The binder covers a helical face of a GIY-YIG nuclease family protein from Bacteroidota, along with the adjoining loops. Exposed methionine and phenylalanine side chains lie here among charged residues.

Target sequence: MKTKKELKDQYKQMEFPMGVFQVKCTVNEKVLVDNSVDIESKWNRHRMELKFGNHKNKDLQSDWNNYGEDKFVVETLSVLKKSEEENVNYNKELKALQNLIIEERKIENTY

Starting antibody Fv: VH: QVQLQESGPGLVKPSETLSLTCTVSGGSISSDDYAWTWIRQSPGKGLEWIGHIFSDGRTNYNPSLKSRLTISIDTSKTQFSLKLSSVTAADTAIYYCVRIDASGGSPIWGQGTMVTVSS VL: DIQMTQSPSSLSASVGDRVTITCQASQDVQKFLNWYQQKPGKAPKLLIYDANKLQTGVPSRFSGSGSGTDFTFTISSLQPEDIATYFCQHQYGKTSAFGGGTKVEIK

Backbone model:
Amino acid sequence: MKTKKELKDQYKQMEFPMGVFQVKCTVNEKVLVDNSVDIESKWNRHRMELKFGNHKNKDLQSDWNNYGEDKFVVETLSVLKKSEEENVNYNKELKALQNLIIEERKIENTY
Amino acid sequence: QVQLQESGPGLVKPSETLSLTCTVSGGSISSDDYAWTWIRQSPGKGLEWIGHIFSDGRTNYNPSLKSRLTISIDTSKTQFSLKLSSVTAADTAIYYCVRIDASGGSPIWGQGTMVTVSS
Amino acid sequence: DIQMTQSPSSLSASVGDRVTITCQASQDVQKFLNWYQQKPGKAPKLLIYDANKLQTGVPSRFSGSGSGTDFTFTISSLQPEDIATYFCQHQYGKTSAFGGGTKVEIK
Repeated sequence: MKTKKELKDQYKQMEFPMGVFQVKCTVNEKVLVDNSVDIESKWNRHRMELKFGNHKNKDLQSDWNNYGEDKFVVETLSVLKKSEEENVNYNKELKALQNLIIEERKIENTY
Repeated sequence: QVQLQESGPGLVKPSETLSLTCTVSGGSISSDDYAWTWIRQSPGKGLEWIGHIFSDGRTNYNPSLKSRLTISIDTSKTQFSLKLSSVTAADTAIYYCVRIDASGGSPIWGQGTMVTVSS
Repeated sequence: DIQMTQSPSSLSASVGDRVTITCQASQDVQKFLNWYQQKPGKAPKLLIYDANKLQTGVPSRFSGSGSGTDFTFTISSLQPEDIATYFCQHQYGKTSAFGGGTKVEIK
């Protein structure tokens, strides 16, 4: 069990993780697979859009409205480490990683 | 510490445009976590949701006000604004700007500004 | 438009009493209903979100229940500092609306 100080120190050492993640409906196991240079920020964007009815994926929006937020979980599927080079186009690499993860894990039940 | 402050004229003539600005201090307005919201309360009545805007410019408006309403955001100035055209006495109210946290955090309310519509 | 009908419009109760306020939506809003407290001269304060979730820092004597169209807000033991007006609010889909409010007074 981590102390308050240990948790605070861990948070200070965190980088913004980037990579591939999914939003999963625990009722029907459907997932939305996505990627981001900042996974936490992108999840917060999905949650905001879902709560206020603005999400582009209408099936996900419908399930969110029907089942509620507590039936959805967010899972990191793969992390992409930041390159020391400052000119790297992470978006292209993240899309490639997402496609690889979908194929490797045979993710088919999707929004 | 994040604070919201409404500003704008306290008196507006009928048929003119009510224009208010909310200035956000102690934090960024460019985060995707929040709905930047306008709510009003008329004297002797309850609260009325006006609408909100997200950091990317998308809006949702109260259908009863939509034809007269524009909400805008300026992330470089850390401000968002309200314009309500063709006002009548029914638009007299205390106007609040509010930061709504989609993740369940506590909302942050401005202090409110009284706007009176009178000839 | 989804209309919120809140009742009663006012009530008077003794310290220690159980207070119940109801809110009815004209359409199914699932559990996307909030409860606010407003004291004179101040901005509203969120007490309950998503029908039954207690906001951080809010005393446990406040609670909410319901889903769909019928919602209940309860103060289990009324305290003097609970004198206020209480509002329900739906945030369902792209719109939001408040109920008419319930003024709570101490006898």

All structures here are computed, so every effect on binding is a prediction, not a measurement. Binder residues carry H: for the heavy chain or L: for the light, numbered sequentially along each chain, and unprefixed residues belong to the target. Each design modifies the current lead, initially the starting Fv. Substitutions come in groups, so explanations are inferences.

The first design changes H:phenylalanine 54 to tryptophan, H:arginine 58 to phenylalanine, H:isoleucine 100 to aspartate and L:glycine 93 to asparagine. In CDR-H2, H:Phe54 packs against Met48, Phe52 and Asn54, and H:Arg58 pairs with Glu49. The other two graze Phe52. This set is a predicted loss for binding, with no reliable pose. Removing a salt bridge and placing charge beside Phe52 may both hurt.

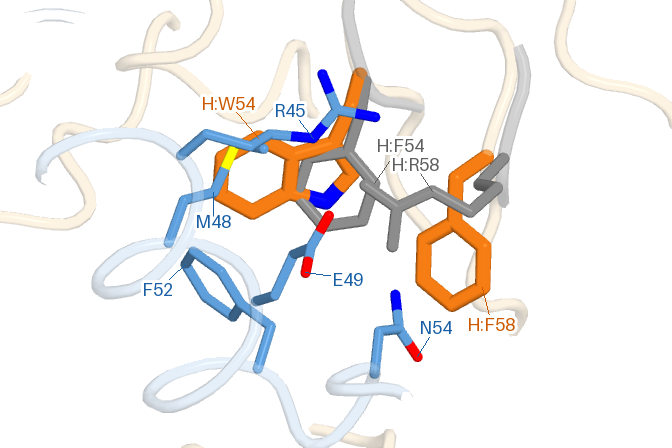
H:Phe54 to tryptophan and H:Arg58 to phenylalanine near Met48, Glu49 and Phe52, with old side chains gray, new ones orange and target residues blue. These views use one predicted model apiece and draw its polar contacts as dashes; the text follows the consensus of the predictions, so the two can differ.

Next come H:phenylalanine 54 to asparagine, H:alanine 102 to leucine, L:glutamine 91 to phenylalanine and L:glycine 93 to asparagine. H:Ala102 in CDR-H3 rests on Met48, and L:Gln91 in CDR-L3 on Phe52. Once these are made, the binder is expected to grip more loosely than the current lead. Its placement is uncertain, but asparagine would give Met48 less nonpolar cover than the ring does.

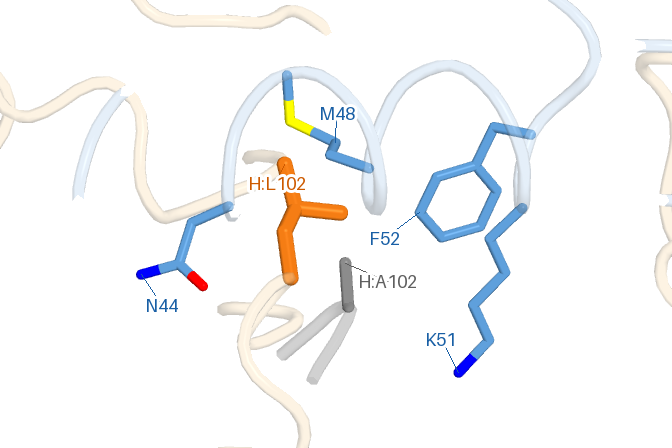
H:Ala102 to leucine near Asn44, Met48 and Phe52.

Another design changes L:aspartate 50 to glycine, L:glutamine 91 to glutamate, L:tyrosine 92 to phenylalanine and L:glycine 93 to serine. L:Asp50 lies near the like-charged Glu69, and L:Tyr92 brushes Asn65. According to the model, binding decreases, and no dependable pose emerges. A carboxylate against Phe52 could outweigh any relief of repulsion.

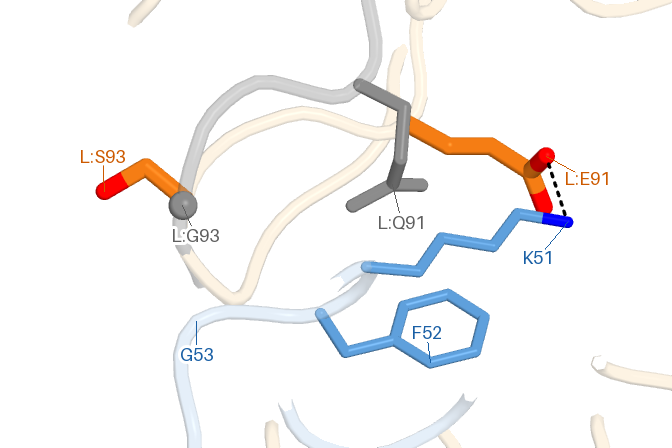
L:Gln91 to glutamate and L:Gly93 to serine beside Lys51, Phe52 and Gly53.

The next changes H:serine 106 to glycine, H:proline 107 to aspartate, L:glutamine 30 to tyrosine and L:lysine 94 to glutamine. The heavy-chain pair makes no steady contact, L:Gln30 skims Asn65 and Asn66, and L:Lys94 rests on Gly53. The binder bearing these is predicted to outperform the current lead by far, and replaces it. L:Tyr30 packs against Gly68, L:Gln94 keeps Gly53, and H:Asp33 takes over the Arg45 salt bridge from H:Asp32. H:Gly106 and H:Asp107 remain out of contact, so any contribution is probably indirect, through the shape of CDR-H3.

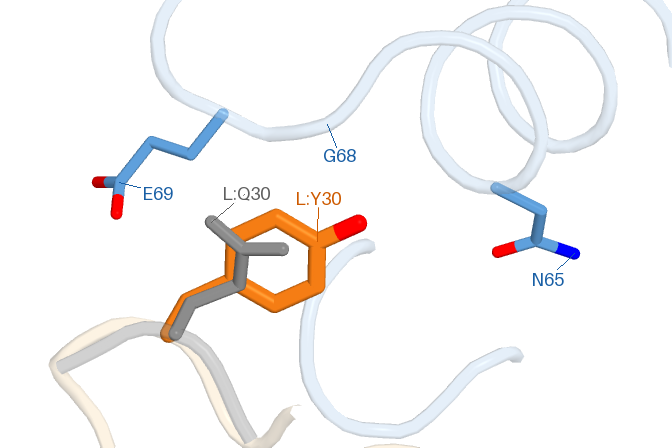
L:Gln30 to tyrosine near Asn65, Gly68 and Glu69.

Now consider H:aspartate 101 to glutamate, H:serine 103 to arginine, L:tyrosine 30 to arginine and L:aspartate 50 to asparagine. The first two lightly touch Met48 and Asn44, respectively, while L:Asp50 now pairs with Arg47. The predicted hold is much looser, and the complex is poorly defined. Losing that pair while adding positive charge near a basic helix is a plausible cause.

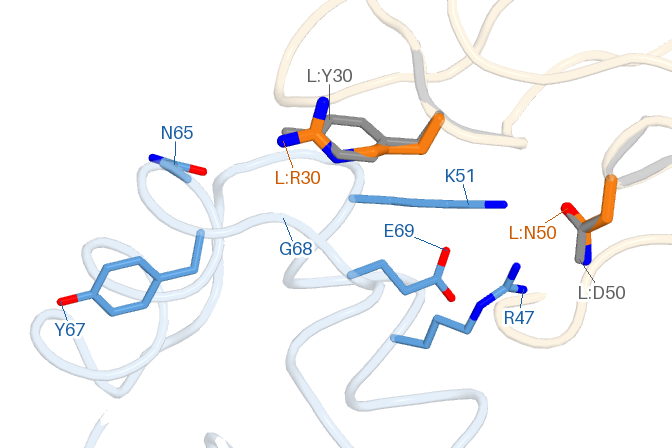
L:Tyr30 to arginine and L:Asp50 to asparagine near Arg47, Gly68 and Glu69.

The following design changes H:aspartate 56 to proline, L:tyrosine 30 to tryptophan, L:phenylalanine 32 to proline and L:glutamine 91 to lysine. H:Asp56 pairs with Lys56, and L:Phe32 lies against Arg47, Lys51, Trp64 and Glu69. This counts as a large predicted loss, without a trustworthy pose. The prolines remove interacting side chains and may also distort their loops.

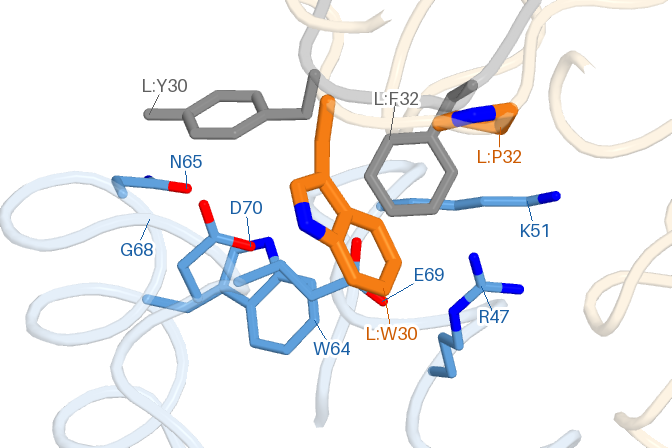
L:Tyr30 to tryptophan and L:Phe32 to proline near Lys51, Trp64 and Glu69.

Next are H:tyrosine 34 to proline, H:alanine 35 to valine, H:arginine 58 to histidine and L:phenylalanine 32 to aspartate. The CDR-H1 pair grazes Met48, while H:Arg58 binds Glu49 and the Asn54 backbone. With these in place, the expected grip is far looser. The model cannot settle the complex. Histidine probably lacks arginine's reach and charge, and aspartate would replace an aromatic contact with an acid beside Glu69.

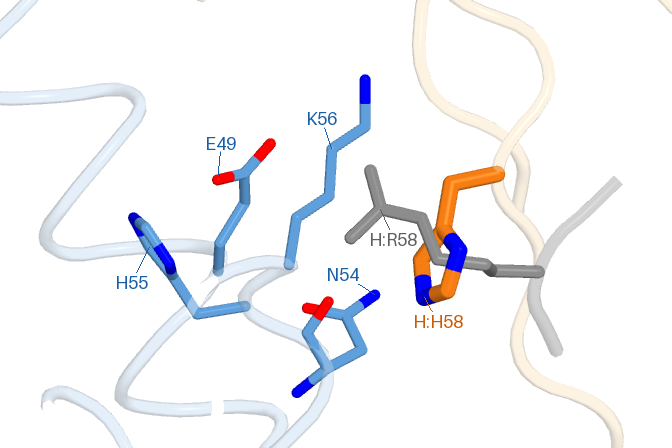
H:Arg58 to histidine near Glu49, Asn54 and Lys56.

Another design changes H:alanine 35 to leucine, L:tyrosine 30 to glutamine, L:tyrosine 92 to arginine and L:glutamine 94 to lysine. H:Ala35 and L:Tyr92 make only glancing contacts, while the other two rest on Gly68 and Gly53. According to the model, binding increases, and this becomes the current lead. H:Leu35 packs against Phe52, L:Arg92 and L:Gln30 hydrogen-bond to the backbones of Asn65 and Glu69, respectively, and L:Gln91 gains a hydrogen bond to Lys51. Fuller packing and backbone recognition may share the credit. L:Gln30 and L:Lys94 restore starting residues, so their earlier replacements are dispensable here.

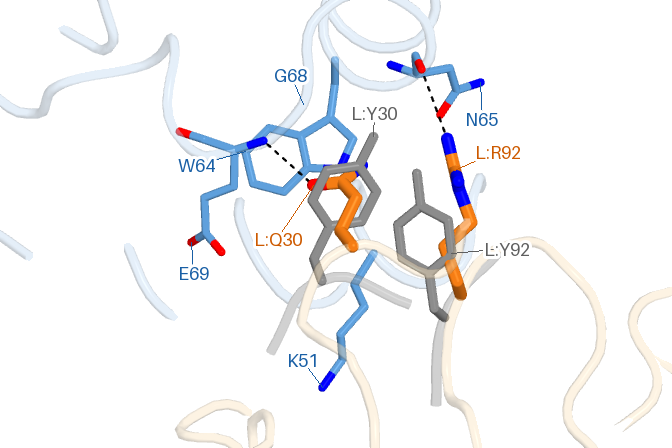
L:Tyr30 to glutamine and L:Tyr92 to arginine near Asn65, Gly68 and Glu69.

Then come H:leucine 35 to alanine, H:aspartate 56 to leucine, L:aspartate 50 to glutamate and L:arginine 92 to proline, at contacts with Phe52, Lys56, Arg47 and Asn65, respectively. This binder is predicted to fall far below the current lead. H:Ala35 still meets Phe52, and L:Pro92 packs against Lys51 and Phe52, but both salt bridges and the Asn65 hydrogen bond disappear. L:Glu50 sits near Glu69, suggesting that an acid's reach matters as well as its charge.

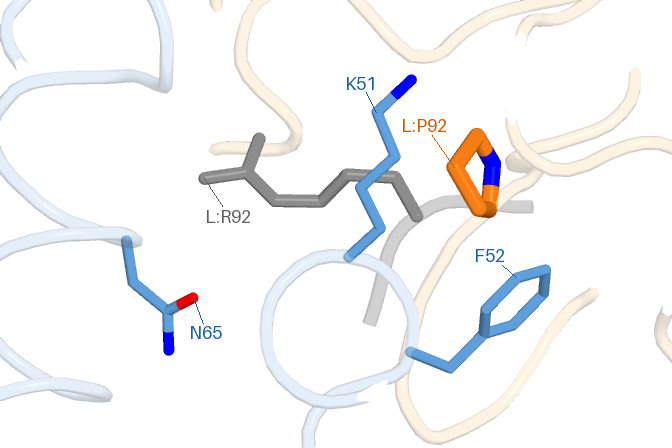
L:Arg92 to proline near Lys51, Phe52 and Asn65.

The next design changes L:glutamine 30 to asparagine, L:lysine 31 to glycine, L:glutamine 91 to aspartate and L:lysine 94 to serine. The first two engage Glu69, L:Lys31 through a salt bridge, and the others contact the stretch from Lys51 to Gly53. The modelled hold is much looser, with no clear pose. Every side chain shortens and may fall short of its partner.

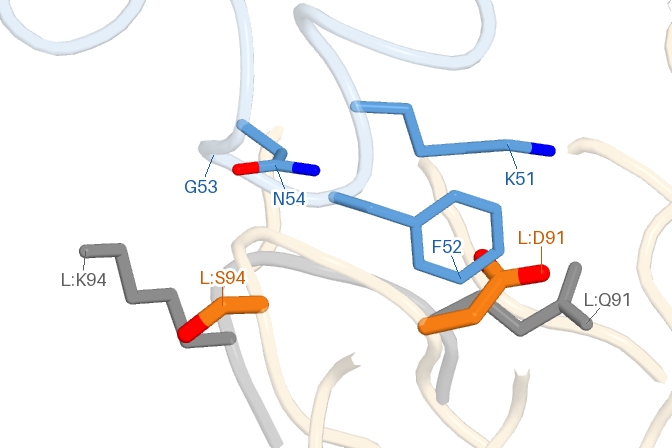
L:Gln91 to aspartate and L:Lys94 to serine near Lys51, Phe52 and Gly53.

Now take H:leucine 35 to threonine, H:alanine 102 to serine, L:aspartate 50 to asparagine and L:glycine 93 to arginine. The heavy-chain pair covers Phe52, Asn44 and Met48, L:Asp50 binds Arg47, and L:Gly93 forms a backbone-to-backbone hydrogen bond with Lys51. The set is a large predicted loss, and its docking is unresolved. Hydroxyls may suit the nonpolar patch poorly, and arginine could crowd the close backbone approach.

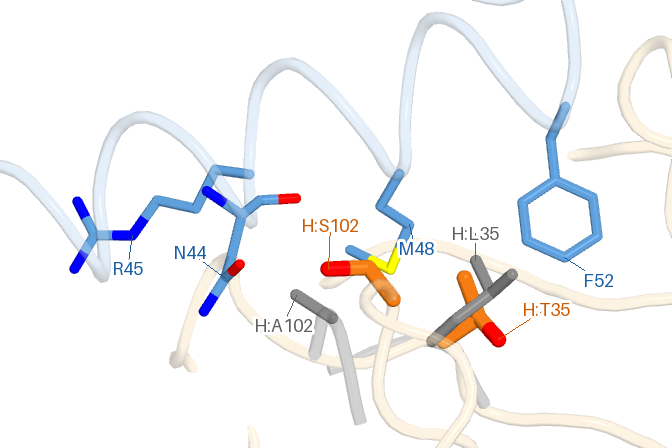
H:Ala102 to serine and H:Leu35 to threonine near Asn44, Met48 and Phe52.

Another design changes H:aspartate 32 to glutamate, H:tyrosine 34 to isoleucine, H:phenylalanine 54 to leucine and L:lysine 94 to arginine. Their partners include Arg45, Met48 and Gly53. Once these are made, the binder is expected to grip far more loosely. No convincing pose explains why such mostly conservative substitutions fare poorly, although leucine may not reproduce the flat ring against Met48.

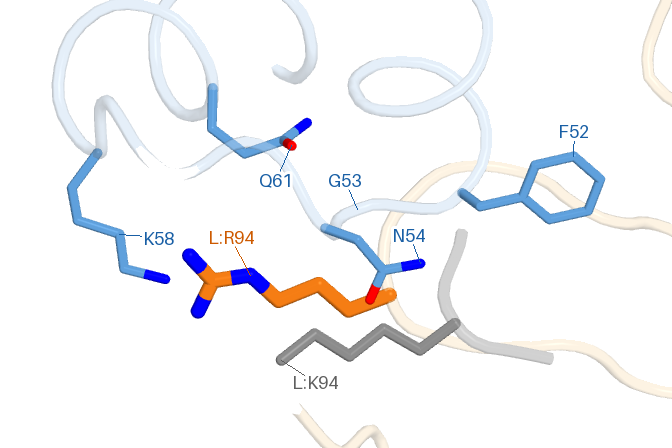
L:Lys94 to arginine near Gly53, Asn54 and Lys58.

Next come H:aspartate 32 to glycine, H:leucine 35 to alanine, L:glutamine 55 to glutamate and L:arginine 92 to tyrosine. These touch Arg45, Phe52, nothing steadily, and Asn65, respectively. According to the model, binding decreases sharply. H:Ala35 keeps Phe52, but H:Gly32 only skims Arg45 and L:Tyr92 lacks the Asn65 hydrogen bond. The Lys56 salt bridge also goes, suggesting that the cost spreads across the interface.

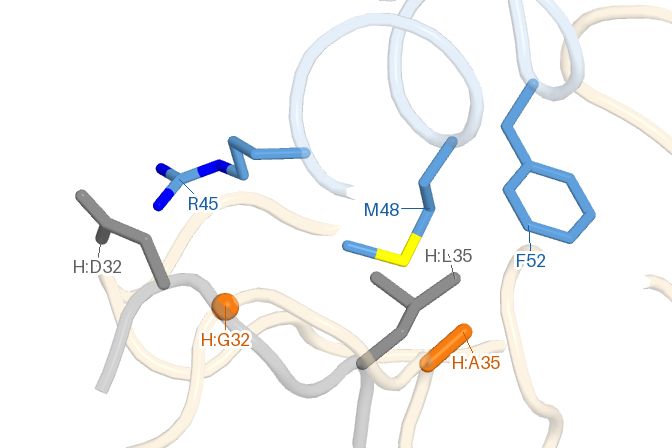
H:Leu35 to alanine and H:Asp32 to glycine near Arg45, Met48 and Phe52.

The following design changes H:leucine 35 to valine, H:serine 103 to aspartate, L:phenylalanine 32 to glutamine and L:glutamine 91 to tyrosine. H:Ser103 brushes Asn44 and Arg47, while the others pack around Lys51 and Phe52. The resulting binder is predicted to trail the current lead by far. H:Val35 and L:Tyr91 preserve their partners, and L:Gln32 bonds to the Lys51 backbone. That bond probably cannot repay the lost aromatic packing against Trp64 and Glu69.

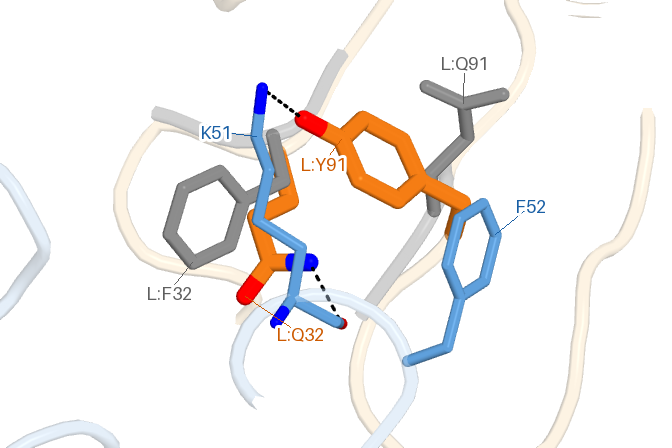
L:Gln91 to tyrosine and L:Phe32 to glutamine beside Lys51 and Phe52.

Now consider H:leucine 35 to tryptophan, H:histidine 52 to tryptophan, L:phenylalanine 32 to alanine and L:aspartate 50 to tyrosine. Both heavy-chain residues flank Phe52, while the light-chain pair contacts Trp64 and Arg47, among others. The predicted hold is looser, and the pose shifts. Both tryptophans pack against Phe52, and L:Tyr50 bonds to Asp70. However, L:Ala32 loses contact and the Arg47 salt bridge vanishes, which the added bulk apparently cannot offset.

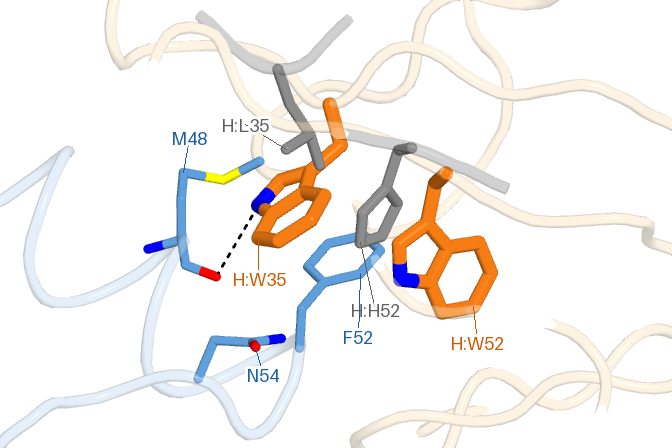
H:Leu35 and H:His52 to tryptophan around Met48, Phe52 and Asn54.

Another design changes H:leucine 35 to aspartate, H:histidine 52 to tyrosine, H:phenylalanine 54 to glycine and L:glycine 93 to aspartate. The heavy-chain residues cover Met48 and Phe52, and L:Gly93 meets the Lys51 backbone. This is a large predicted loss, with the binder's position left in doubt. Stripping away a ring and setting an acid against Phe52 would plausibly spoil the nonpolar core.

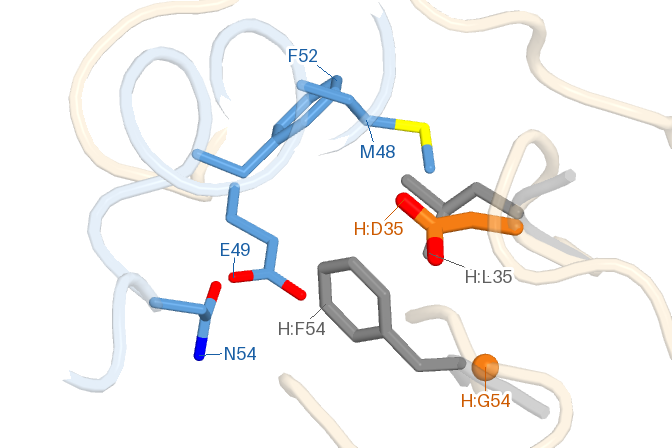
H:Leu35 to aspartate and H:Phe54 to glycine near Met48, Glu49 and Phe52.

Then come H:asparagine 60 to serine, L:glutamine 30 to asparagine, L:glutamine 91 to aspartate and L:glycine 93 to tyrosine. H:Asn60 hydrogen-bonds to Asn54 and the Phe52 backbone, and the others to Glu69 or Lys51. With these made, the expected grip is far looser, and no firm pose results. Shorter side chains may miss their partners, while tyrosine may not fit where glycine does.

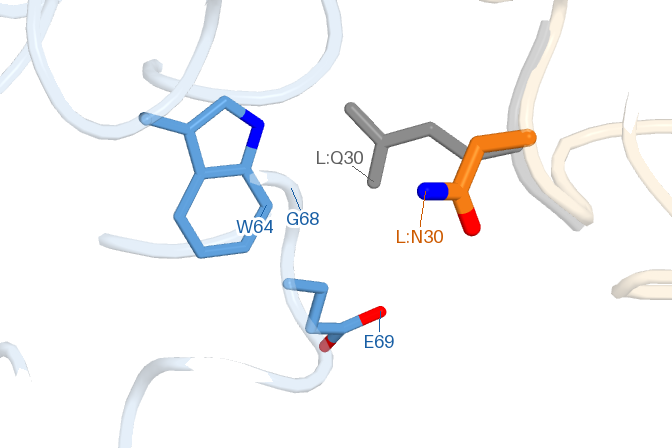
L:Gln30 to asparagine near Trp64, Gly68 and Glu69.

The next design changes H:leucine 35 to alanine, H:aspartate 107 to leucine, L:valine 29 to isoleucine and L:glutamine 91 to aspartate. Only H:Leu35 and L:Gln91 steadily touch the target, both at Phe52 and the latter also at Lys51. According to the model, binding decreases greatly. L:Asp91 and L:Asp50 both pair with Lys51, but the Lys56 salt bridge and the packing against Asn44 and Gly68 are lost. New salt bridges do not guarantee a gain, and altered loop shapes may contribute.

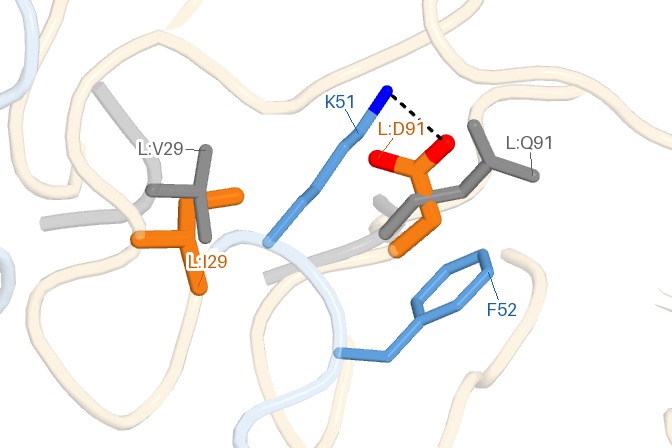
L:Gln91 to aspartate and L:Val29 to isoleucine, shown with Lys51 and Phe52.

The best design overall carries H:Leu35, H:Gly106, H:Asp107 and L:Arg92. Its interface is modelled with confidence, and it is predicted to bind far better than the starting Fv.

Final sequence: VH: QVQLQESGPGLVKPSETLSLTCTVSGGSISSDDYLWTWIRQSPGKGLEWIGHIFSDGRTNYNPSLKSRLTISIDTSKTQFSLKLSSVTAADTAIYYCVRIDASGGGDIWGQGTMVTVSS VL: DIQMTQSPSSLSASVGDRVTITCQASQDVQKFLNWYQQKPGKAPKLLIYDANKLQTGVPSRFSGSGSGTDFTFTISSLQPEDIATYFCQHQRGKTSAFGGGTKVEIK

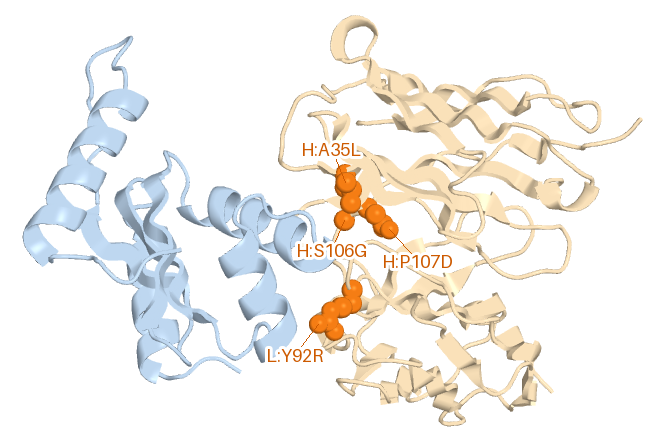
The final complex, with the target pale blue, the binder pale orange and side chains that differ from the start as orange spheres.

For this target, the predictions favor close packing around Met48 and Phe52, supplied by H:Leu35, H:His52, H:Phe54, a small H:Ala102 and a neutral L:Gln91. They also favor an aromatic L:Phe32 against Lys51 and Trp64. Around this core, complementary charges match H:Asp33 to Arg45, H:Asp56 to Lys56, H:Arg58 to Glu49, L:Asp50 to Arg47 and L:Lys31 to Glu69. H:Asn60, L:Gln30 and L:Arg92 provide polar groups that reach the target's backbone, while L:Gly93 allows a close approach to Lys51. H:Gly106 and H:Asp107 are worth retaining, although they make no steady contact.

Although no substitution is tested alone, the predictions argue against acids beside Phe52, prolines at contact positions, side chains in place of L:Gly93, and trading aromatic packing or established salt bridges for new contacts.